The target, a carboxymuconolactone decarboxylase family protein from Tetrahymena thermophila: MTEQKQKQVFEKIEKHFGFLPNLFKNFDGFPVGAEAFATFASLIIEHTPENKLPLLQPEIEYLGVKTSEENQCKYCQTHHQTALQQLLKDASNTIPENKRAALDNLAHIIAKEPHKAGNDVLKNKFKEAGYTDAQFKHAVMVVNVFCVSNRWNLANSTGIEENFNLIYKLG

The starting design, a 71-residue minibinder: MSIKELKKEIKKIVKKSGAQGAYVLNVFVDKIKNEEFLRKFLKQMERAEKEGNFSAKFSKFLDEAAKAVQQ

Computed backbone of the complex, before any changes:
């Protein structure tokens, strides 16, 4: 039944994160949606020992921040900014300025003006920063994942969890 | 054990848990200044790890760390 399916799906997500994000609580009554999005997102944005992704984790979180800024999703921006700041405590995770500029442009185009990406215009500009074809394809998919979460959270007015509000207040 | 060493040991246990939300707990741990709290917190986490129930207690540890930062 839907209630038994929802319990199983939400328990898996909660175990994966350590808590159940409000993003996923908003799937109450629609557990197949939570399962579909959690699966899609984890495959695209999370490195595993079995499947190393073309972009580095700081680049993925950076795209999360920039995409969420473009779509004006405060919930998503708060989460990605917190994750990025933790990664950047390790100086080896610093993203060079030219690569940040390429990530900024890609996030803007894919989130707001995807019709301008065609005929290799976006791809060639992105690769000028030293990225490969695989990294371009991954970056596009990362922005798409975050656009989905941005739109979901805006449509549901997802509230920021108390712990993230506290992190913001603590500076 | 110094505060810096206590935080390092706490973060080791948190990292071994594999939770993708571990970074949230680490933010709070970094901001805790109370050494006695950190000593007791580490012992609680070590016990939970030994008993195999750390994942079940993760949300509780997160709440406790959040409260400790506010004190």
């Amino acid at each position: 039944m839907t209630e038994q399916k929802q319990k199983q799906v939400f328990e898996k997500i909660e175990k994966h994160f350590g808590f159940l994000p409000n993003l996923f609580k908003n799937f109450d009554g629609f557990p197949v949606g939570a399962e579909a999005f959690a699966t899609f997102a984890s495959l695209i944005i999370e490195h595993t020992p079995e499947n190393k992704l073309p972009l580095l984790q700081p680049e993925i979180e950076y795209l999360g921040v920039k995409t969420s800024e473009e779509n004006q999703c405060k919930y998503c921006q708060t989460h990605h900014q917190t994750a990025l700041q933790q990664l950047l405590k390790d100086a080896s995770n610093t993203i060079p300025e030219n690569k940040r500029a390429a990530l900024d442009n890609l996030a803007h185009i894919i989130a707001k003006e995807p019709h301008k990406a065609g005929n290799d215009v976006l791809k060639n500009k992105f690769k000028e920063a030293g990225y490969t074809d695989a990294q371009f394809k991954h970056a596009v998919m990362v922005v798409n994942v975050f656009c989905v979460s941005n739109r979901w959270n805006l449509a549901n007015s997802t509230g920021i969890e108390e712990n993230f509000n506290l992190i913001y207040k603590l500076g | 054990m110094s505060i810096k060493e206590l935080k390092k040991e706490i973060k080791k246990i948190v990292k071994k848990s594999g939770a993708q939300g571990a970074y949230v707990l680490n933010v709070f741990v970094d901001k805790i200044k109370n050494e006695e709290f950190l000593r007791k917190f580490l012992k609680q986490m070590e016990r939970a790890e030994k008993e195999g129930n750390f994942s079940a207690k993760f949300s509780k540890f997160l709440d406790e760390a959040a409260k400790a930062v506010q004190q």

The site included a target helix and loop spanning E14 to F19, the loop residue E46, a helical stretch from H79 to K89, and the region from N163 to G171. The binder met it with helices 2 and 4 and the loop preceding helix 2. All structures were computed, and each replacement's effect was inferred from the modelled interface rather than measured.

## Trial 1

Introduced into the starting design, Q20->A produced no net change in predicted binding. Alanine at this loop position lost contact with target E46 but still lay against H16 and F17 and kept the backbone hydrogen bond to H16. That bond needs no particular side chain, which may explain the tolerance. The starting design remained the parent.

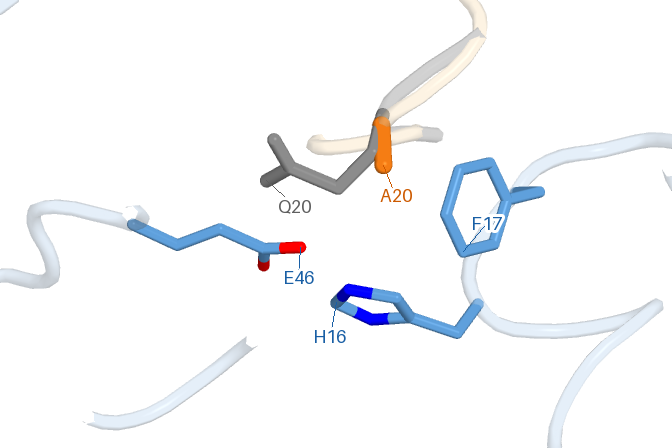
Q20->A near target H16, F17 and E46, with the old side chain gray, the new one orange and target residues blue. Each close-up shows one of several predicted models, with close polar atoms joined by dashes; the text counts only contacts that most of the models share.

## Trial 2

The variant with V24->L and F58->Y had weaker predicted binding than the parent. In helix 2, leucine kept valine's contact with target F164 but traded F19 for I167, while binder Y23 lost F164. In helix 4, tyrosine rested on target G18 as phenylalanine had. Either replacement could have been responsible, and neither was kept.

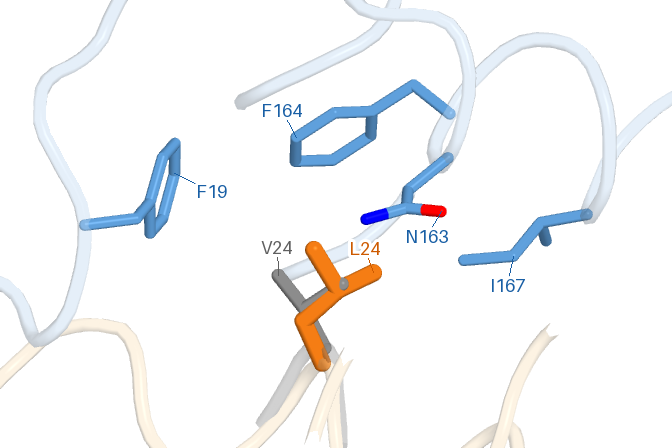
V24->L among target F19, N163, F164 and I167.

## Trial 3

The binder bearing Q20->A and F58->Y was predicted to stick worse than the parent. A20 again gave up target E46, and Y58 stayed on G18. Since Q20->A alone had been neutral, the tyrosine was the likely liability, though its contacts did not show why.

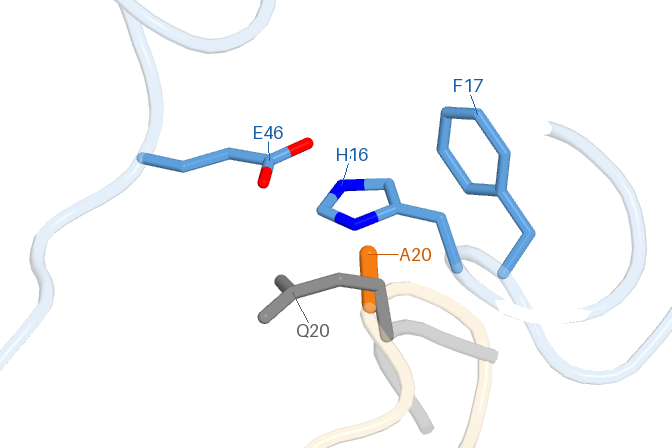
Q20->A beside target H16, F17 and E46.

## Trial 4

Together, F58->Y and A66->S produced a loss in predicted binding. Serine in helix 4 only grazed target N163 and L166, as alanine had, and Y58 remained against G18. Binder Y23 lost contact with target Q86. The pair was dropped, with the tyrosine again a suspect.

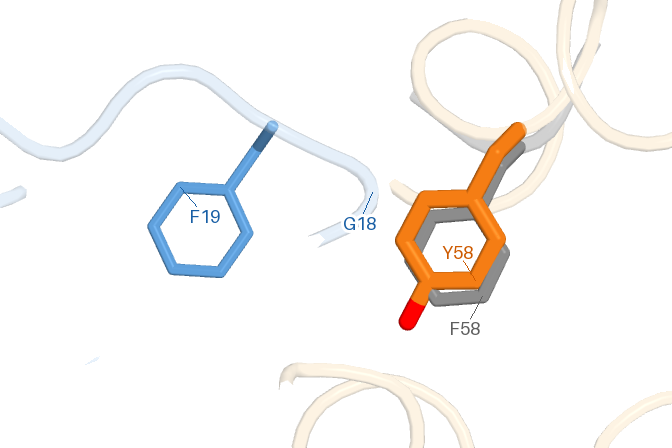
F58->Y next to target G18 and F19.

## Trial 5

For the variant with Q20->H and Y23->L, predicted binding was far weaker than the parent's, and no reliable bound structure emerged. In helix 2, Y23 had spanned target T82, A83, Q86 and F164, a surface that leucine might cover poorly. Histidine in the loop could equally have disturbed the fit against H16, F17 and E46.

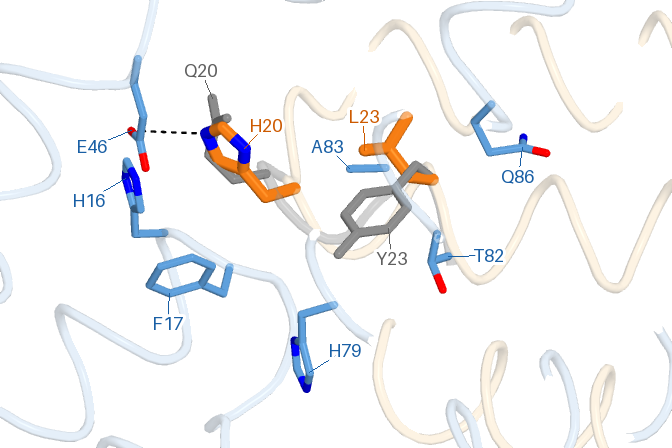
Q20->H and Y23->L with target H16, F17, E46, H79, T82, A83 and Q86.

## Trial 6

The binder carrying V27->F and S59->D was expected to stick far worse than the parent. It could not be placed on the target with confidence, so explanations were tentative. Phenylalanine in helix 2 may have been too bulky for valine's spot against target Q86 and I167. In helix 4, aspartate added a charge where serine had just brushed G18.

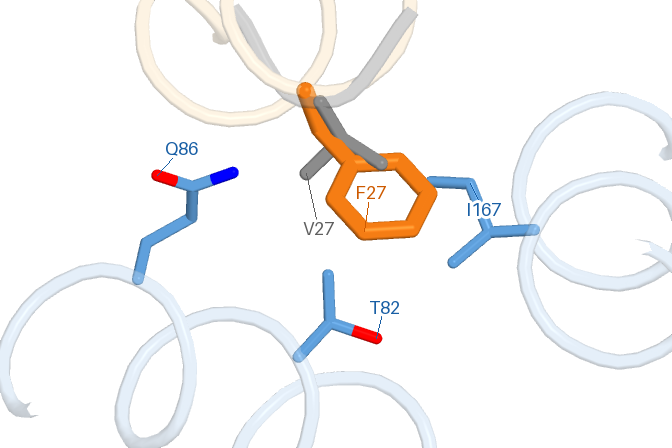
V27->F laid onto the parent's pose, near target T82, Q86 and I167.

## Trial 7

Introduced into the parent, A19->L and F58->Y produced a gain in predicted binding. The loop alanine had hardly reached target H16, F17 and G18, whereas leucine settled against F17 and G18. Y58 still contacted G18. Given the earlier tyrosine variants, the added hydrophobic packing from leucine was the likelier cause, although it was not tested alone. Both replacements were carried forward.

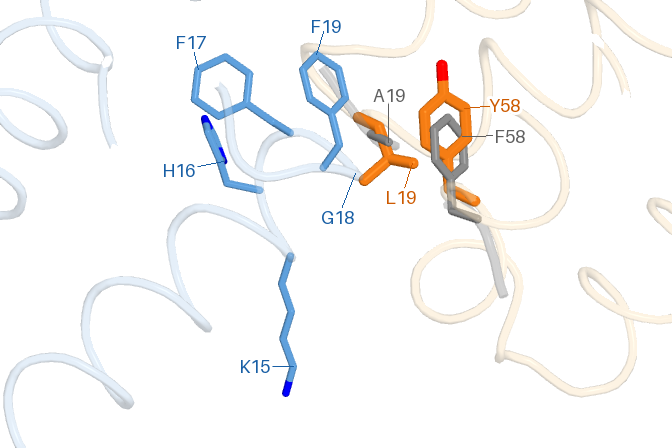
A19->L and F58->Y around target K15, H16, F17, G18 and F19.

## Trial 8

The V27->S variant had stronger predicted binding than the parent. Valine had simply leaned on target Q86 and I167; serine kept I167 and hydrogen-bonded to Q86. Binder Y23 also gained packing and a hydrogen bond with target H79, and K31 reached I167, while L62 lost N163. A small hydroxyl side chain apparently suited the glutamine's amide and may have let helix 2 settle differently. This became the parent.

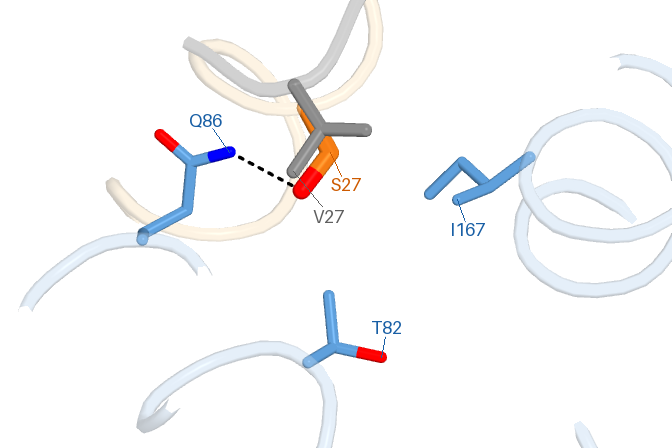
V27->S with target T82, Q86 and I167.

## Trial 9

The binder bearing F28->I and S59->I was predicted to stick better than the parent. In helix 2, I28 retained target N163 and I167 but gave up L166. In helix 4, I59 reached target F19, where serine had only skimmed G18. Binder K31 moved its hydrogen bond from the backbone of target G171 to that of I167. Covering the F19 ring with a nonpolar side chain plausibly helped, but the contributions could not be separated. Both were kept.

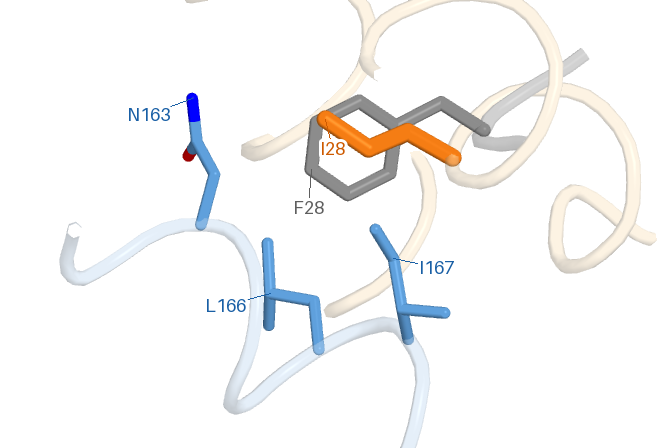
F28->I beside target N163, L166 and I167.

## Trial 10

Adding Q20->A and V24->L left predicted binding about unchanged. A20 lost target E46 as before. This time L24 held both F19 and F164 and added N163, so leucine seemed tolerable in this background, without offering an advantage. The parent stayed.

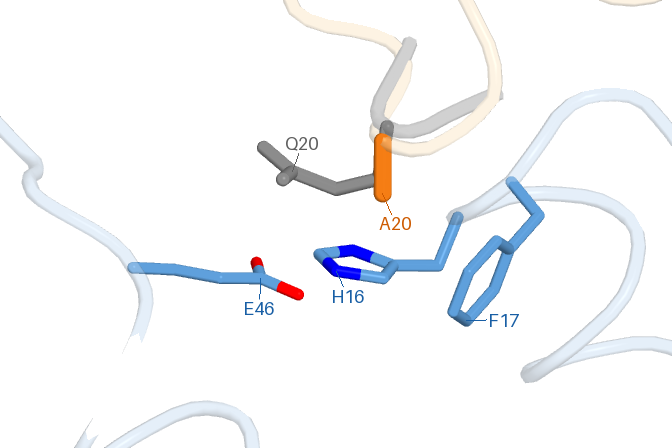
Q20->A near target H16, F17 and E46.

## Trial 11

With L19->H and Q20->H, predicted binding was far weaker than the parent's. Both loop positions kept their packing partners. H19 even added hydrogen bonds to the backbone of target K15 and G18, and H20 to E46, although binder K11 lost its bond to Q86. These contacts did not readily explain so large a drop. Burying polar rings near target F17 may have cost more than the new bonds repaid.

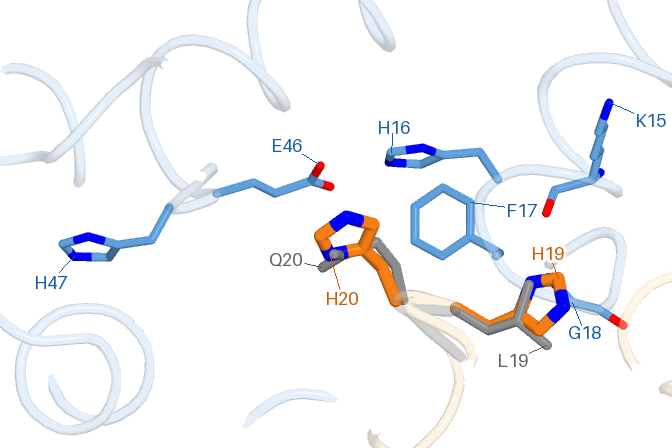
L19->H and Q20->H with target K15, H16, F17, G18, E46 and H47.

## Trial 12

The binder with Q20->K and V24->I was expected to stick worse than the parent. Both positions kept their target partners, and lysine formed no salt bridge with E46. Binder D63 and A66 gained contacts with target N163, but K11 and S27 lost their hydrogen bonds to Q86, and S27 left I167. That loosening around Q86 may have caused the decline, though it could not be pinned on either replacement.

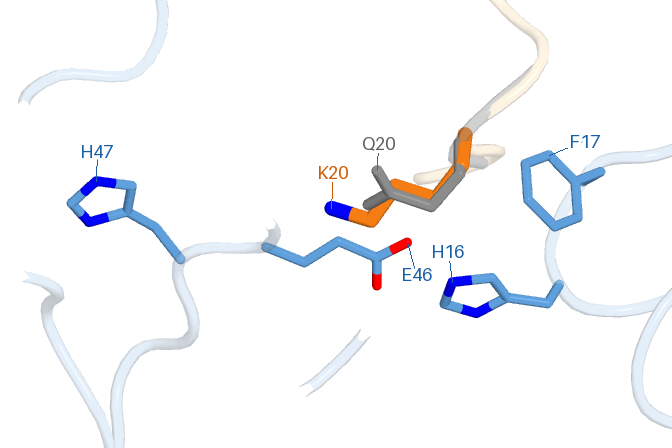
Q20->K near target H16, F17, E46 and H47.

## Trial 13

Introduced into the parent, A66->T produced a loss in predicted binding. Where alanine in helix 4 had made only glancing contact, threonine hydrogen-bonded to target N163 and pressed against L166. Binder I59 also reached target E14. The added contacts left the loss unexplained, though a beta-branched residue may have fitted this helical position poorly.

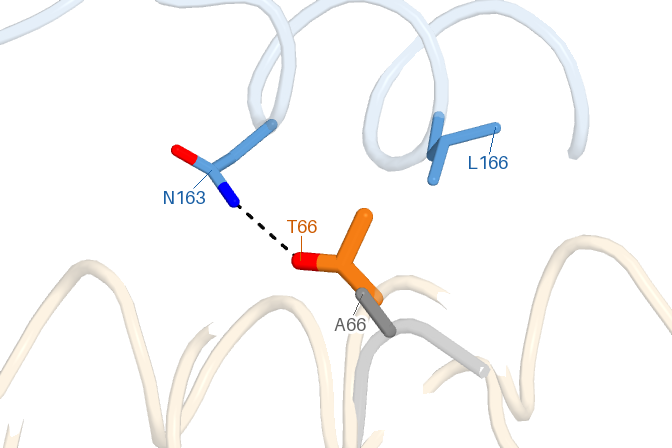
A66->T beside target N163 and L166.

## Trial 14

The variant with Y23->M and K31->R had far weaker predicted binding than the parent and no dependable pose. Both positions lay in helix 2. Methionine lacked the ring that had covered target H79, T82 and A83 and the hydroxyl able to bond to H79. Arginine may also have disrupted lysine's packing and backbone hydrogen bond at target I167.

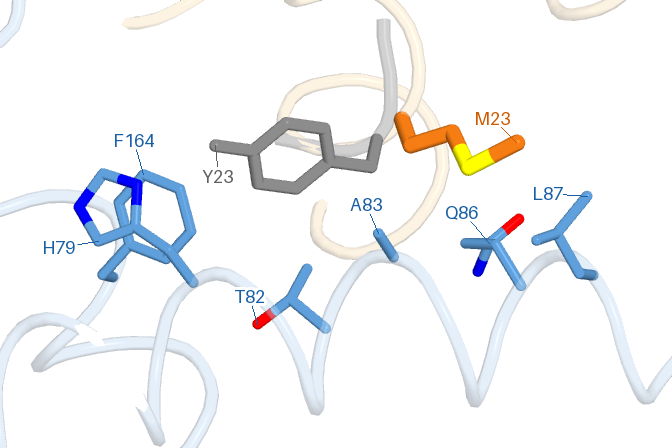
Y23->M with target H79, T82, A83, Q86, L87 and F164.

## Trial 15

The binder bearing Q20->A and A66->S was predicted to stick about as well as the parent, which was retained. A20 again shed target E46, while S66 gained a hydrogen bond to N163. As with threonine, that bond brought no evident benefit, although the smaller serine seemed better tolerated.

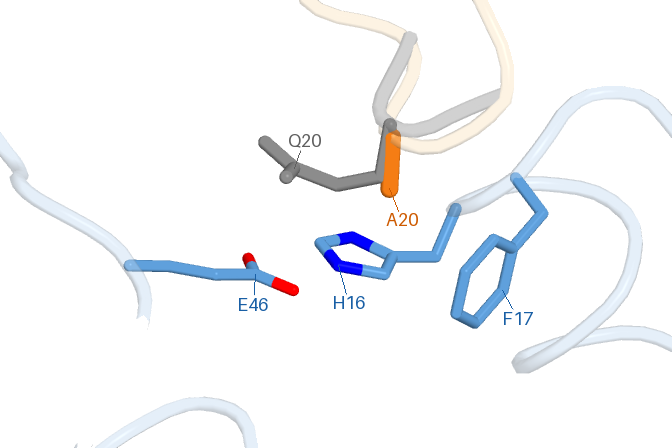
Q20->A alongside target H16, F17 and E46.

## The final design

The best design came from trial 9 and carried A19->L, V27->S, F28->I, F58->Y and S59->I. Its interface was modelled with confidence, and its predicted binding was far stronger than the starting design's.

Its sequence: MSIKELKKEIKKIVKKSGLQGAYVLNSIVDKIKNEEFLRKFLKQMERAEKEGNFSAKYIKFLDEAAKAVQQ

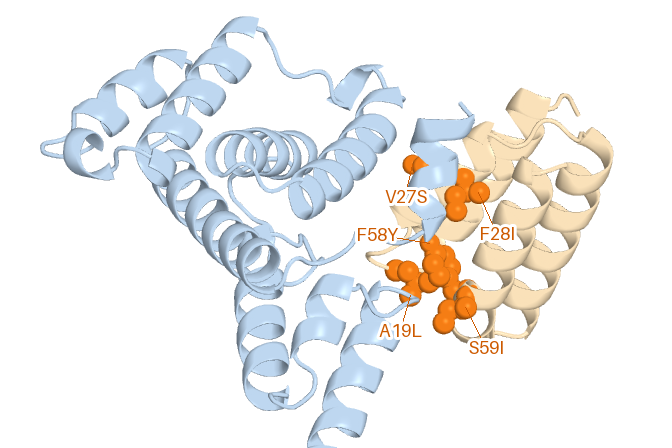
The whole final complex, with the target pale blue, the binder pale orange and side chains that differ from the start as orange spheres.

The predictions favored nonpolar cover over target F17 to F19, supplied by binder L19, V24, I59 and L62, alongside backbone hydrogen bonds from positions 20 and 21 to target H16 and F17. Target Q86 suited polar partners, most clearly a small serine at binder position 27. Binder D30 paired with target K89, I28 and K31 lay against I167, and V69 covered L166 and L170.

They also favored keeping binder Y23, since both variants replacing it lost a reliable pose, though each carried another replacement. Position 20 tolerated alanine, and Y58 had no demonstrated benefit. Threonine at 66 was disfavored by itself. Histidine at 19 or 20, lysine at 20, isoleucine at 24, phenylalanine at 27, arginine at 31 and aspartate at 59 appeared only in unfavorable pairs, making them suspects to avoid.